Designing a nanobody against ribosomal protein S12

The surface this nanobody covers on plant 40S ribosomal protein S12 is made of helices and the loops beside them, with greasy side chains set among polar and charged ones.

The target sequence: MSGEGPVVAETPAPAALGEPMDIMTALQLVLKKSLAHGGLVRGLHEGAKAIEKHAAQLCVLAEDCNQPDYLKLVKALCADHNVNLITVPSAKTLGEWAGLCKIDSEGKARKVVGASCVVVKDFGEESEGLHIVQEYVKSH

The starting nanobody: QVQLQESGGGLVQAGGSLRLSCAASGNNEFQHMDGWYRQAPGKEREFVAGIWFRKEIWADSVKGRFTISRDNAKNTVYLQMNSLKPEDTAVYYCAAPGMYGLKNYWGQGTQVTVSS

Here is the predicted structure of the unmutated complex.
Amino acid sequence: MSGEGPVVAETPAPAALGEPMDIMTALQLVLKKSLAHGGLVRGLHEGAKAIEKHAAQLCVLAEDCNQPDYLKLVKALCADHNVNLITVPSAKTLGEWAGLCKIDSEGKARKVVGASCVVVKDFGEESEGLHIVQEYVKSH
Amino acid sequence: QVQLQESGGGLVQAGGSLRLSCAASGNNEFQHMDGWYRQAPGKEREFVAGIWFRKEIWADSVKGRFTISRDNAKNTVYLQMNSLKPEDTAVYYCAAPGMYGLKNYWGQGTQVTVSS
């Protein structure tokens, strides 16, 4: 049994290289883990459905969306169902984090579709990023 | 692809009522999130009302006078407009967001004219 736990020397405790992980990096990791776990819902329609069915743990909306009125509907649903909400600056970035893109042979995202709304139903495995996001939504 | 077709516009006296319809065809996964917008001459298009199942939002200018509803069997959204005022005169468009919410699909518009 190691005394230093899972964060061994080879793990560059990400943003913990002397500074805490920022919320956007934490959110990116949370969304990617949820996607890999099969717990991520992508799009306004599917996101709103998950919220209405009481399945949503977190709703993420893009600020540069040219659909502000439909986002108002989703925000109202979140308020009605006490679903935590985070906004991000870019629908293109949110789409990339949610896997709405093609990954090339070098591991880079290409052909990003974008998304204005992504909902987490299941976070999957616990992580430092998840703890940061959860603390963020509690204080904001 | 979804196609949207408005109907029900016309000329009506102030204080009267009209019911607009928006029929959607094509992809059934159009999904129950729909809205109405309007554009008066010389003005920008403005939001009127939106609906998701039973959740509704409204522009302040129409709250209490307009009702939005959806008939899922007919894949049709309705805008019931009551207590109409001359300032409600506009071309009314129905709209639905695309799957990821980045663009709208629009109908062709239907003219509503409210006379004094």

Residues are numbered sequentially along each chain, not by an antibody scheme. Every structure and binding outcome here is computed, and nothing has been measured. Each design is compared with the template, the best design so far.

We begin with Asp34 to Asn in CDR1, plus Gly101 to Asp and Leu102 to Tyr in CDR3. Asp34 grazes the target's Tyr70, the Gly101 backbone hydrogen-bonds to its Ser116, and Leu102 rests on its Gly114 and Ala115. Good or bad for predicted binding? Bad. No reliable pose emerges. Larger side chains may crowd that target loop, but the three replacements cannot be judged separately.

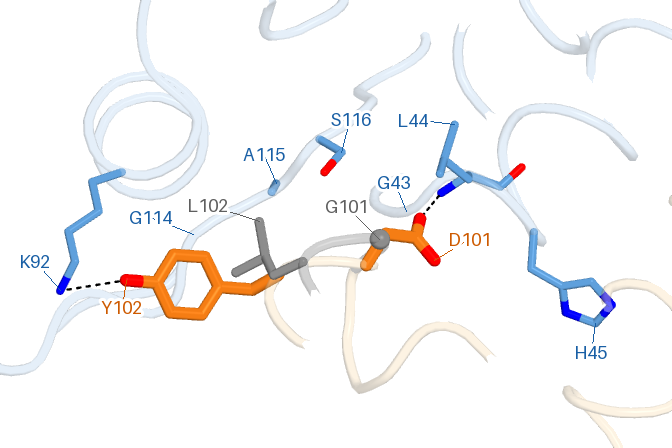
Leu102 to Tyr and Gly101 to Asp near Gly114, Ala115 and Ser116, with old side chains gray, new ones orange and target residues blue. Throughout, dashed lines are the polar contacts of just the one model drawn; the text follows the consensus of the predictions, so the two can differ.

In CDR3, Pro97 lies against the target's Leu44 and Tyr70. Which direction does predicted binding move with Pro97 to Tyr? Downward. The binder has no convincing placement, perhaps because the small, rigid proline both fits the space and shapes the loop.

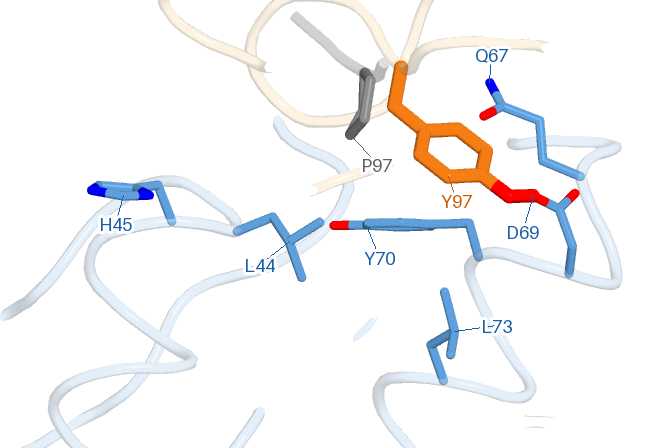
Pro97 to Tyr near the target's Leu44, His45 and Tyr70.

Further along CDR3, Asn104 hydrogen-bonds to the target's Gln67. Does Asn104 to Tyr weaken predicted binding? Yes, it does. The pose becomes uncertain, and a bulky ring may suit this polar contact poorly.

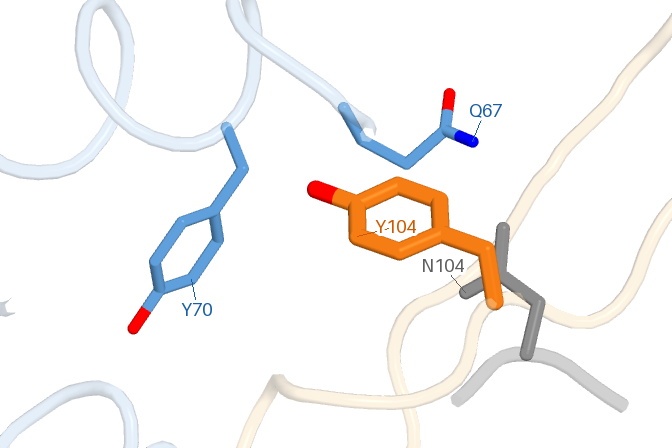
Asn104 to Tyr beside the target's Gln67 and Tyr70.

Now take Gly35 to Ser, Lys55 to Asp and Ala96 to Lys together. The Gly35 backbone bonds to the target's Tyr70, which Ala96 brushes. Lys55, in CDR2, lies on the target's Leu73 and Ala76 and forms a salt bridge with Asp80. Good news or bad for modelled binding? Bad, with no dependable pose. An aspartate facing Asp80 should be repelled, though the other replacements may share the blame.

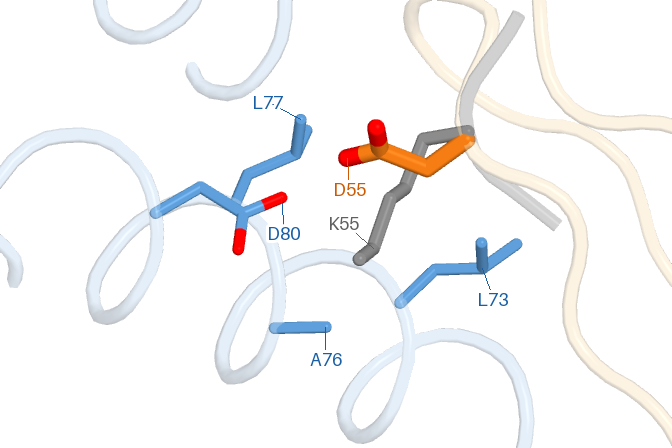
Lys55 to Asp, laid onto the template's pose, near the target's Leu73, Ala76 and Asp80.

Where does predicted binding go with Leu102 to Ala, which shortens the side chain on the target's Gly114 and Ala115? Downward. No clear pose remains. Alanine is probably too short to cover that loop.

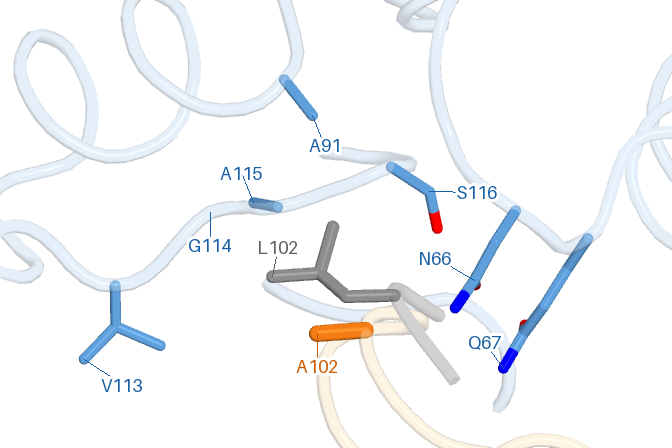
Leu102 to Ala near the target's Gly114, Ala115 and Ser116.

Phe30, in CDR1, hydrogen-bonds to the target's His45 through its backbone. Does Phe30 to Trp weaken binding? No, predicted binding looks about the same, and the template stays. Trp30 makes no consistent contact, while Lys55 gains packing on the target's Asp80. The side chain at 30 seems to contribute little.

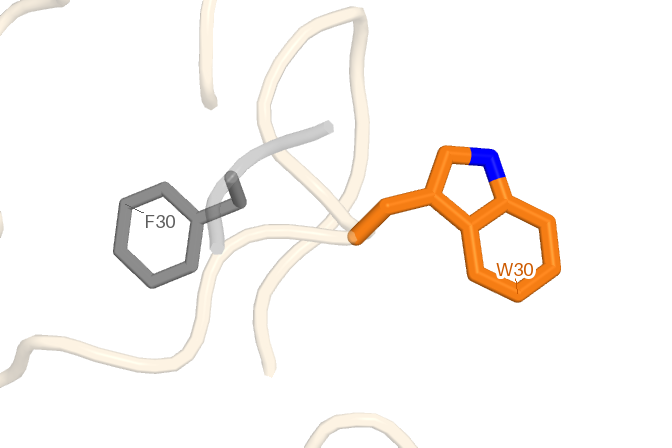
Phe30 to Trp, with the old binder laid onto the new pose and no target residue close enough to draw.

Return to Asn104 and its bond to the target's Gln67. Is Asn104 to Glu good or bad for predicted binding? Very good, and this design becomes the template. Glu104 packs against Gln67 and hydrogen-bonds to both it and Tyr70, plausibly because a longer, flexible acceptor reaches further. The binder's Gln31 gains bonds to the backbone of the target's Leu44 and His45, while Gly35, Ala95 and Gly101 lose their backbone bonds to the target.

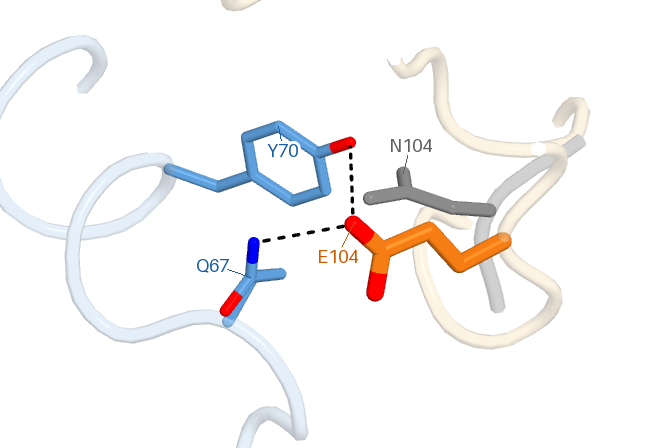
Asn104 to Glu beside the target's Gln67 and Tyr70.

Besides making those bonds, Gln31 now leans on the target's Leu44. Which way does predicted binding move with Gln31 to Gly? Sharply downward. No trustworthy pose is found. Glycine removes the bonding side chain and may also loosen CDR1.

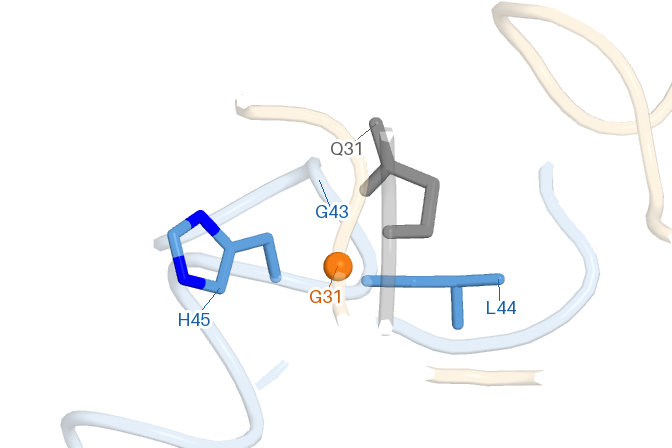
Gln31 to Gly, laid onto the template's pose, near the target's Leu44 and His45.

Pro97 still sits on the target's Leu44 and Tyr70. With Glu104 present, does Pro97 to Tyr weaken modelled binding? Yes, greatly. The pose is again unresolved, suggesting that Glu104 does nothing to make room for the ring.

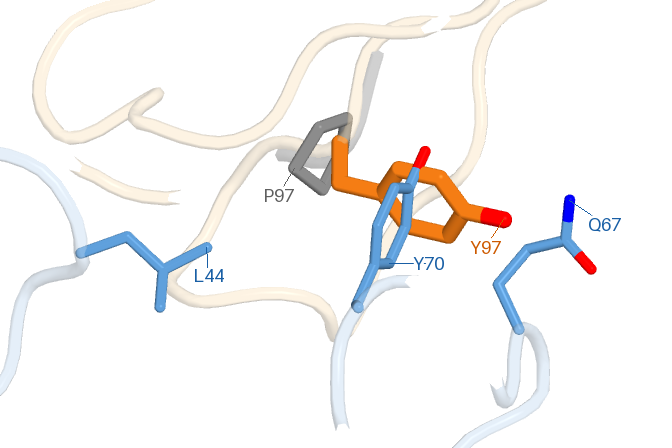
Pro97 to Tyr, laid onto the template's pose, near the target's Leu44, Gln67 and Tyr70.

The binder's Tyr100 nestles among the target's Arg42, Gly43, Leu100, Val113 and Ala115, and its backbone bonds to Ser116. Good or bad for predicted binding: Tyr100 to Phe? Very bad, with no reliable pose. Only a hydroxyl is removed, and the known hydrogen bonds use the backbone, so the contacts do not explain the loss.

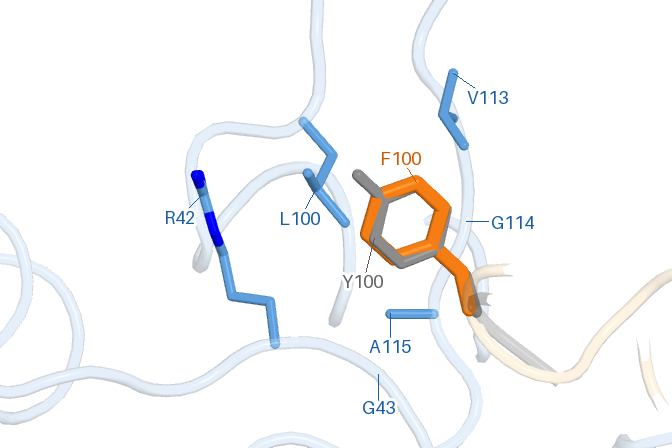
Tyr100 to Phe among the target's Arg42, Leu100, Val113 and Ala115.

Consider Gly50 to Asp, Tyr100 to Ser and Leu102 to Met. Gly50 skims the target's Leu73, and Tyr100 sits as just described. Leu102 covers the target's Ala91 and Gly114 through Ser116, with a backbone bond to Asn66. Which direction does predicted binding take? Steeply downward. The binder finds no settled position. Losing the tyrosine could be enough, but a new charge beside Leu73 may also hurt.

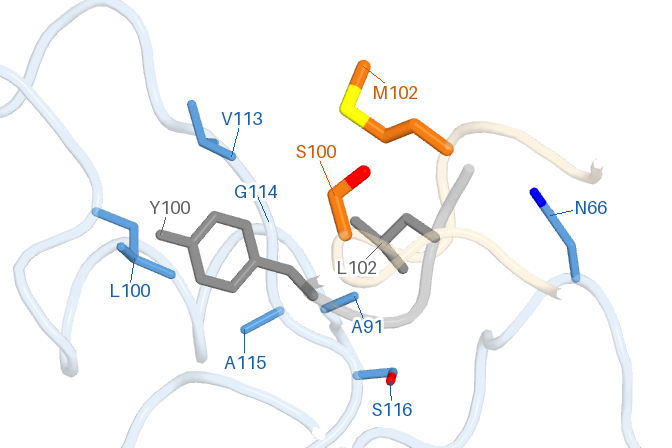
Tyr100 to Ser and Leu102 to Met, laid onto the template's pose, near the target's Ala91, Val113 and Ala115.

Another combination is Ile51 to Thr, Ala95 to Tyr and Leu102 to Ile. Ile51 and Ala95 only graze the target's Leu73 and Tyr70 respectively, and Leu102 has the contacts above. Does this weaken binding? No, it is predicted to strengthen it, and all three enter the template. Thr51 stays marginal, Tyr95 packs on the target's Gln67 and Tyr70, and Ile102 keeps Gly114 through Ser116 but leaves Ala91 and Asn66. Framework Trp106 also reaches Gln67, while Glu104 shifts its packing to Asn66. The new ring may fill a gap, though no replacement can take sole credit.

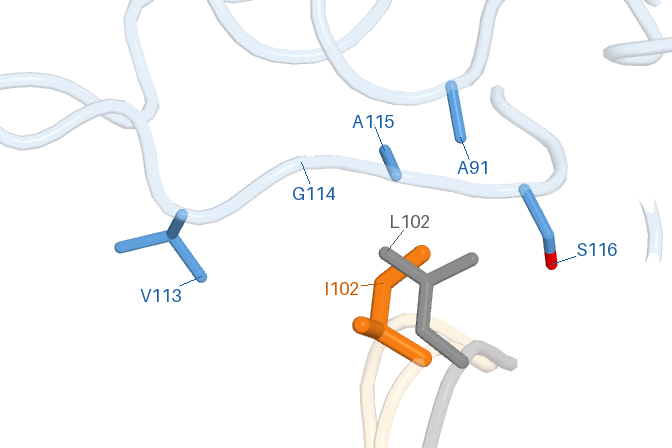
Leu102 to Ile near the target's Gly114, Ala115 and Ser116.

Lys55 now lies along the target's Ala76, Leu77 and Asp80, keeping its salt bridge. Is Lys55 to Phe good or bad for modelled binding? Very bad. No credible pose survives. Phenylalanine offers greasy surface but cannot pair with Asp80, so the charge probably matters.

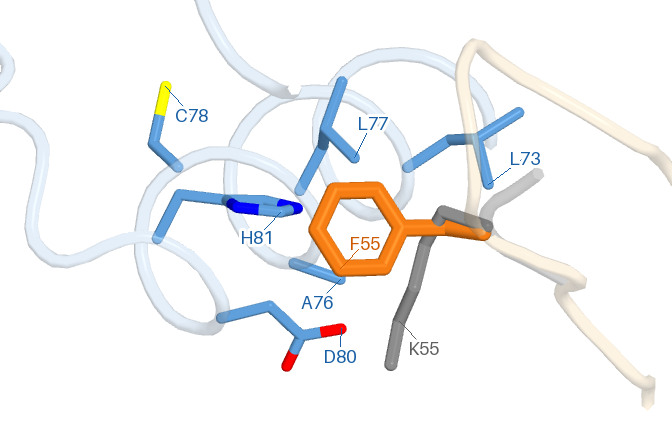
Lys55 to Phe, laid onto the template's pose, near the target's Ala76, Leu77 and Asp80.

Phe53, also in CDR2, spreads over the target's His45, Ala48, Lys49 and Glu52. Where does predicted binding move with Phe53 to Val? Far downward. The placement becomes unreliable, likely because valine cannot span the same stretch of helix.

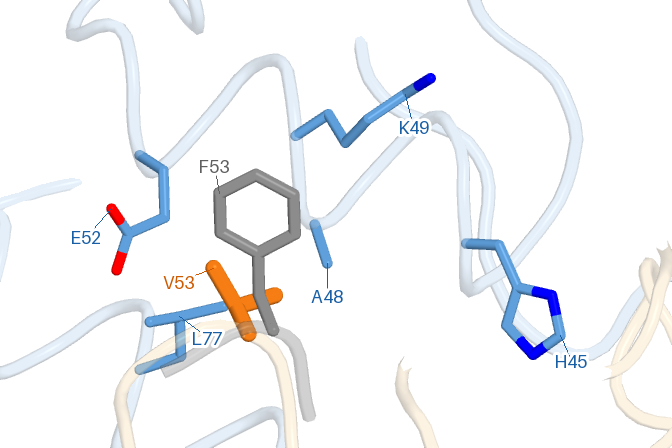
Phe53 to Val beside the target's His45, Ala48, Lys49 and Glu52.

Its neighbor Trp52 contacts the target's Leu44, Ala48, Leu73, Val74 and Leu77. Does Trp52 to Ile weaken predicted binding? No, it strengthens it, and Ile52 joins the template. It packs on the target's Tyr70, Leu73 and Val74, while the binder's Met33 gains Leu44, His45 and Ala48. Gln31 and His32 give up some contact with that helix. A smaller hydrophobic residue may let its neighbors settle more snugly.

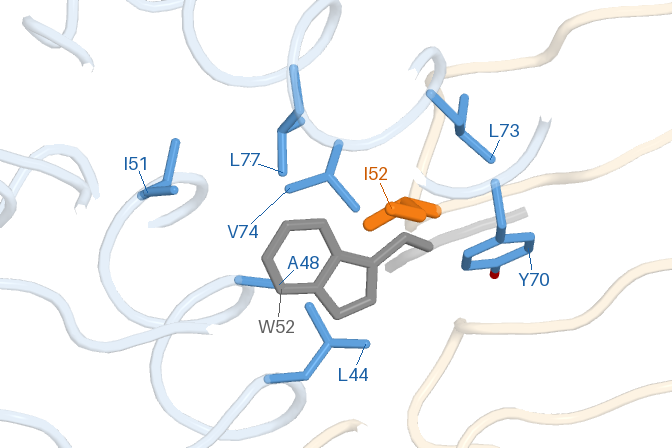
Trp52 to Ile among the target's Leu44, Tyr70, Leu73 and Val74.

In this template, Pro97 touches the target's Leu44 and Tyr70 and makes a backbone bond to His45. Good or bad for predicted binding here: Pro97 to Tyr? Very bad. This time there is a pose: Tyr97 lies on Gln67 and Tyr70, without the Leu44 and His45 contacts. Met33 loses the target's His45 and Ala48, although Ile52 and Phe53 gain contacts nearby. The ring appears to disturb the central packing.

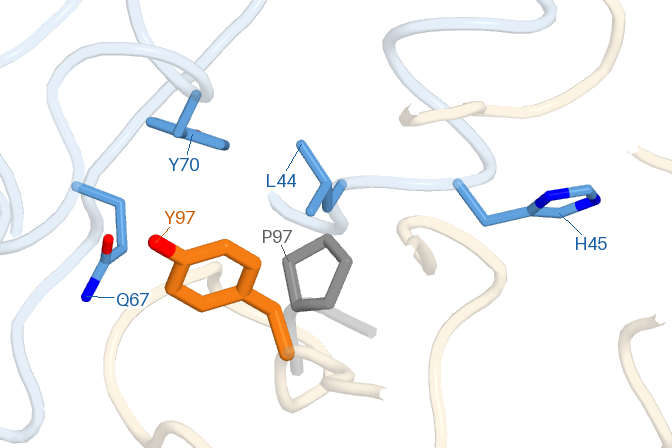
Pro97 to Tyr near the target's Leu44, His45, Gln67 and Tyr70.

Now combine Gln31 to Gly, Phe53 to Val and Pro97 to Tyr. Gln31 rests on the target's His45, Phe53 on its Ala48, Lys49 and Glu52, and Pro97 sits as before. Which direction does predicted binding move? Strongly downward, with no dependable pose. Each replacement was unfavorable alone, and nothing suggests that they compensate for one another.

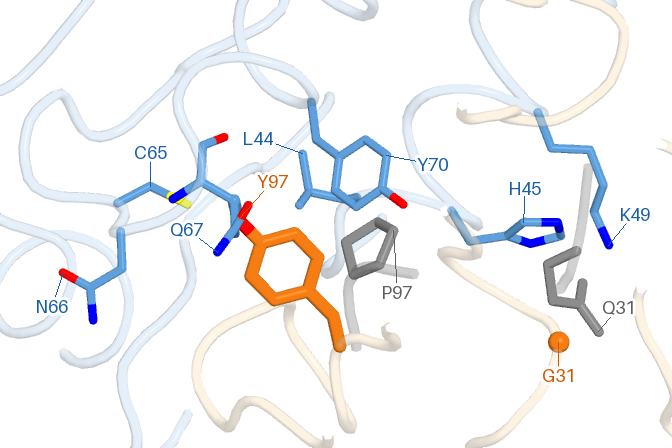
Pro97 to Tyr and Gln31 to Gly near the target's Leu44, His45 and Tyr70.

The best design overall carries Ile51 to Thr, Trp52 to Ile, Ala95 to Tyr, Leu102 to Ile and Asn104 to Glu. It is predicted to bind far better than the start, with moderate confidence in the modelled interface.

Its sequence: QVQLQESGGGLVQAGGSLRLSCAASGNNEFQHMDGWYRQAPGKEREFVAGTIFRKEIWADSVKGRFTISRDNAKNTVYLQMNSLKPEDTAVYYCYAPGMYGIKEYWGQGTQVTVSS

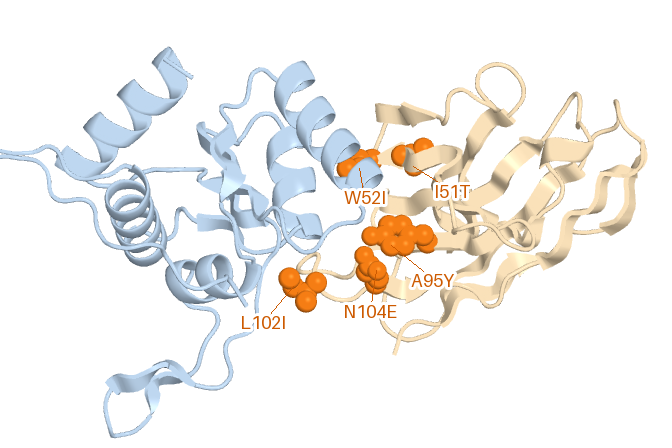
The final complex, with the target pale blue, the binder pale orange and side chains that differ from the start as orange spheres.

So what does this target want from a binder? Around its Leu44, Tyr70 and Leu73, the predictions favor compact hydrophobic packing from Met33, Ile52 and Pro97. Along the helix bearing its His45, they favor Gln31 and the broad ring of Phe53, and opposite its Asp80, the positive charge of Lys55. At its Gln67, they favor the hydrogen-bond acceptor Glu104. By its loop from Val113 to Ser116, they favor Tyr100 with its hydroxyl and leucine or isoleucine at binder position 102. Thr51, Tyr95 and Ile102 are supported only as a group.

On the binder, the predictions argue against tyrosine at 97 or 104, against shrinking 31, 53, 100 or 102, and against losing the positive charge at 55.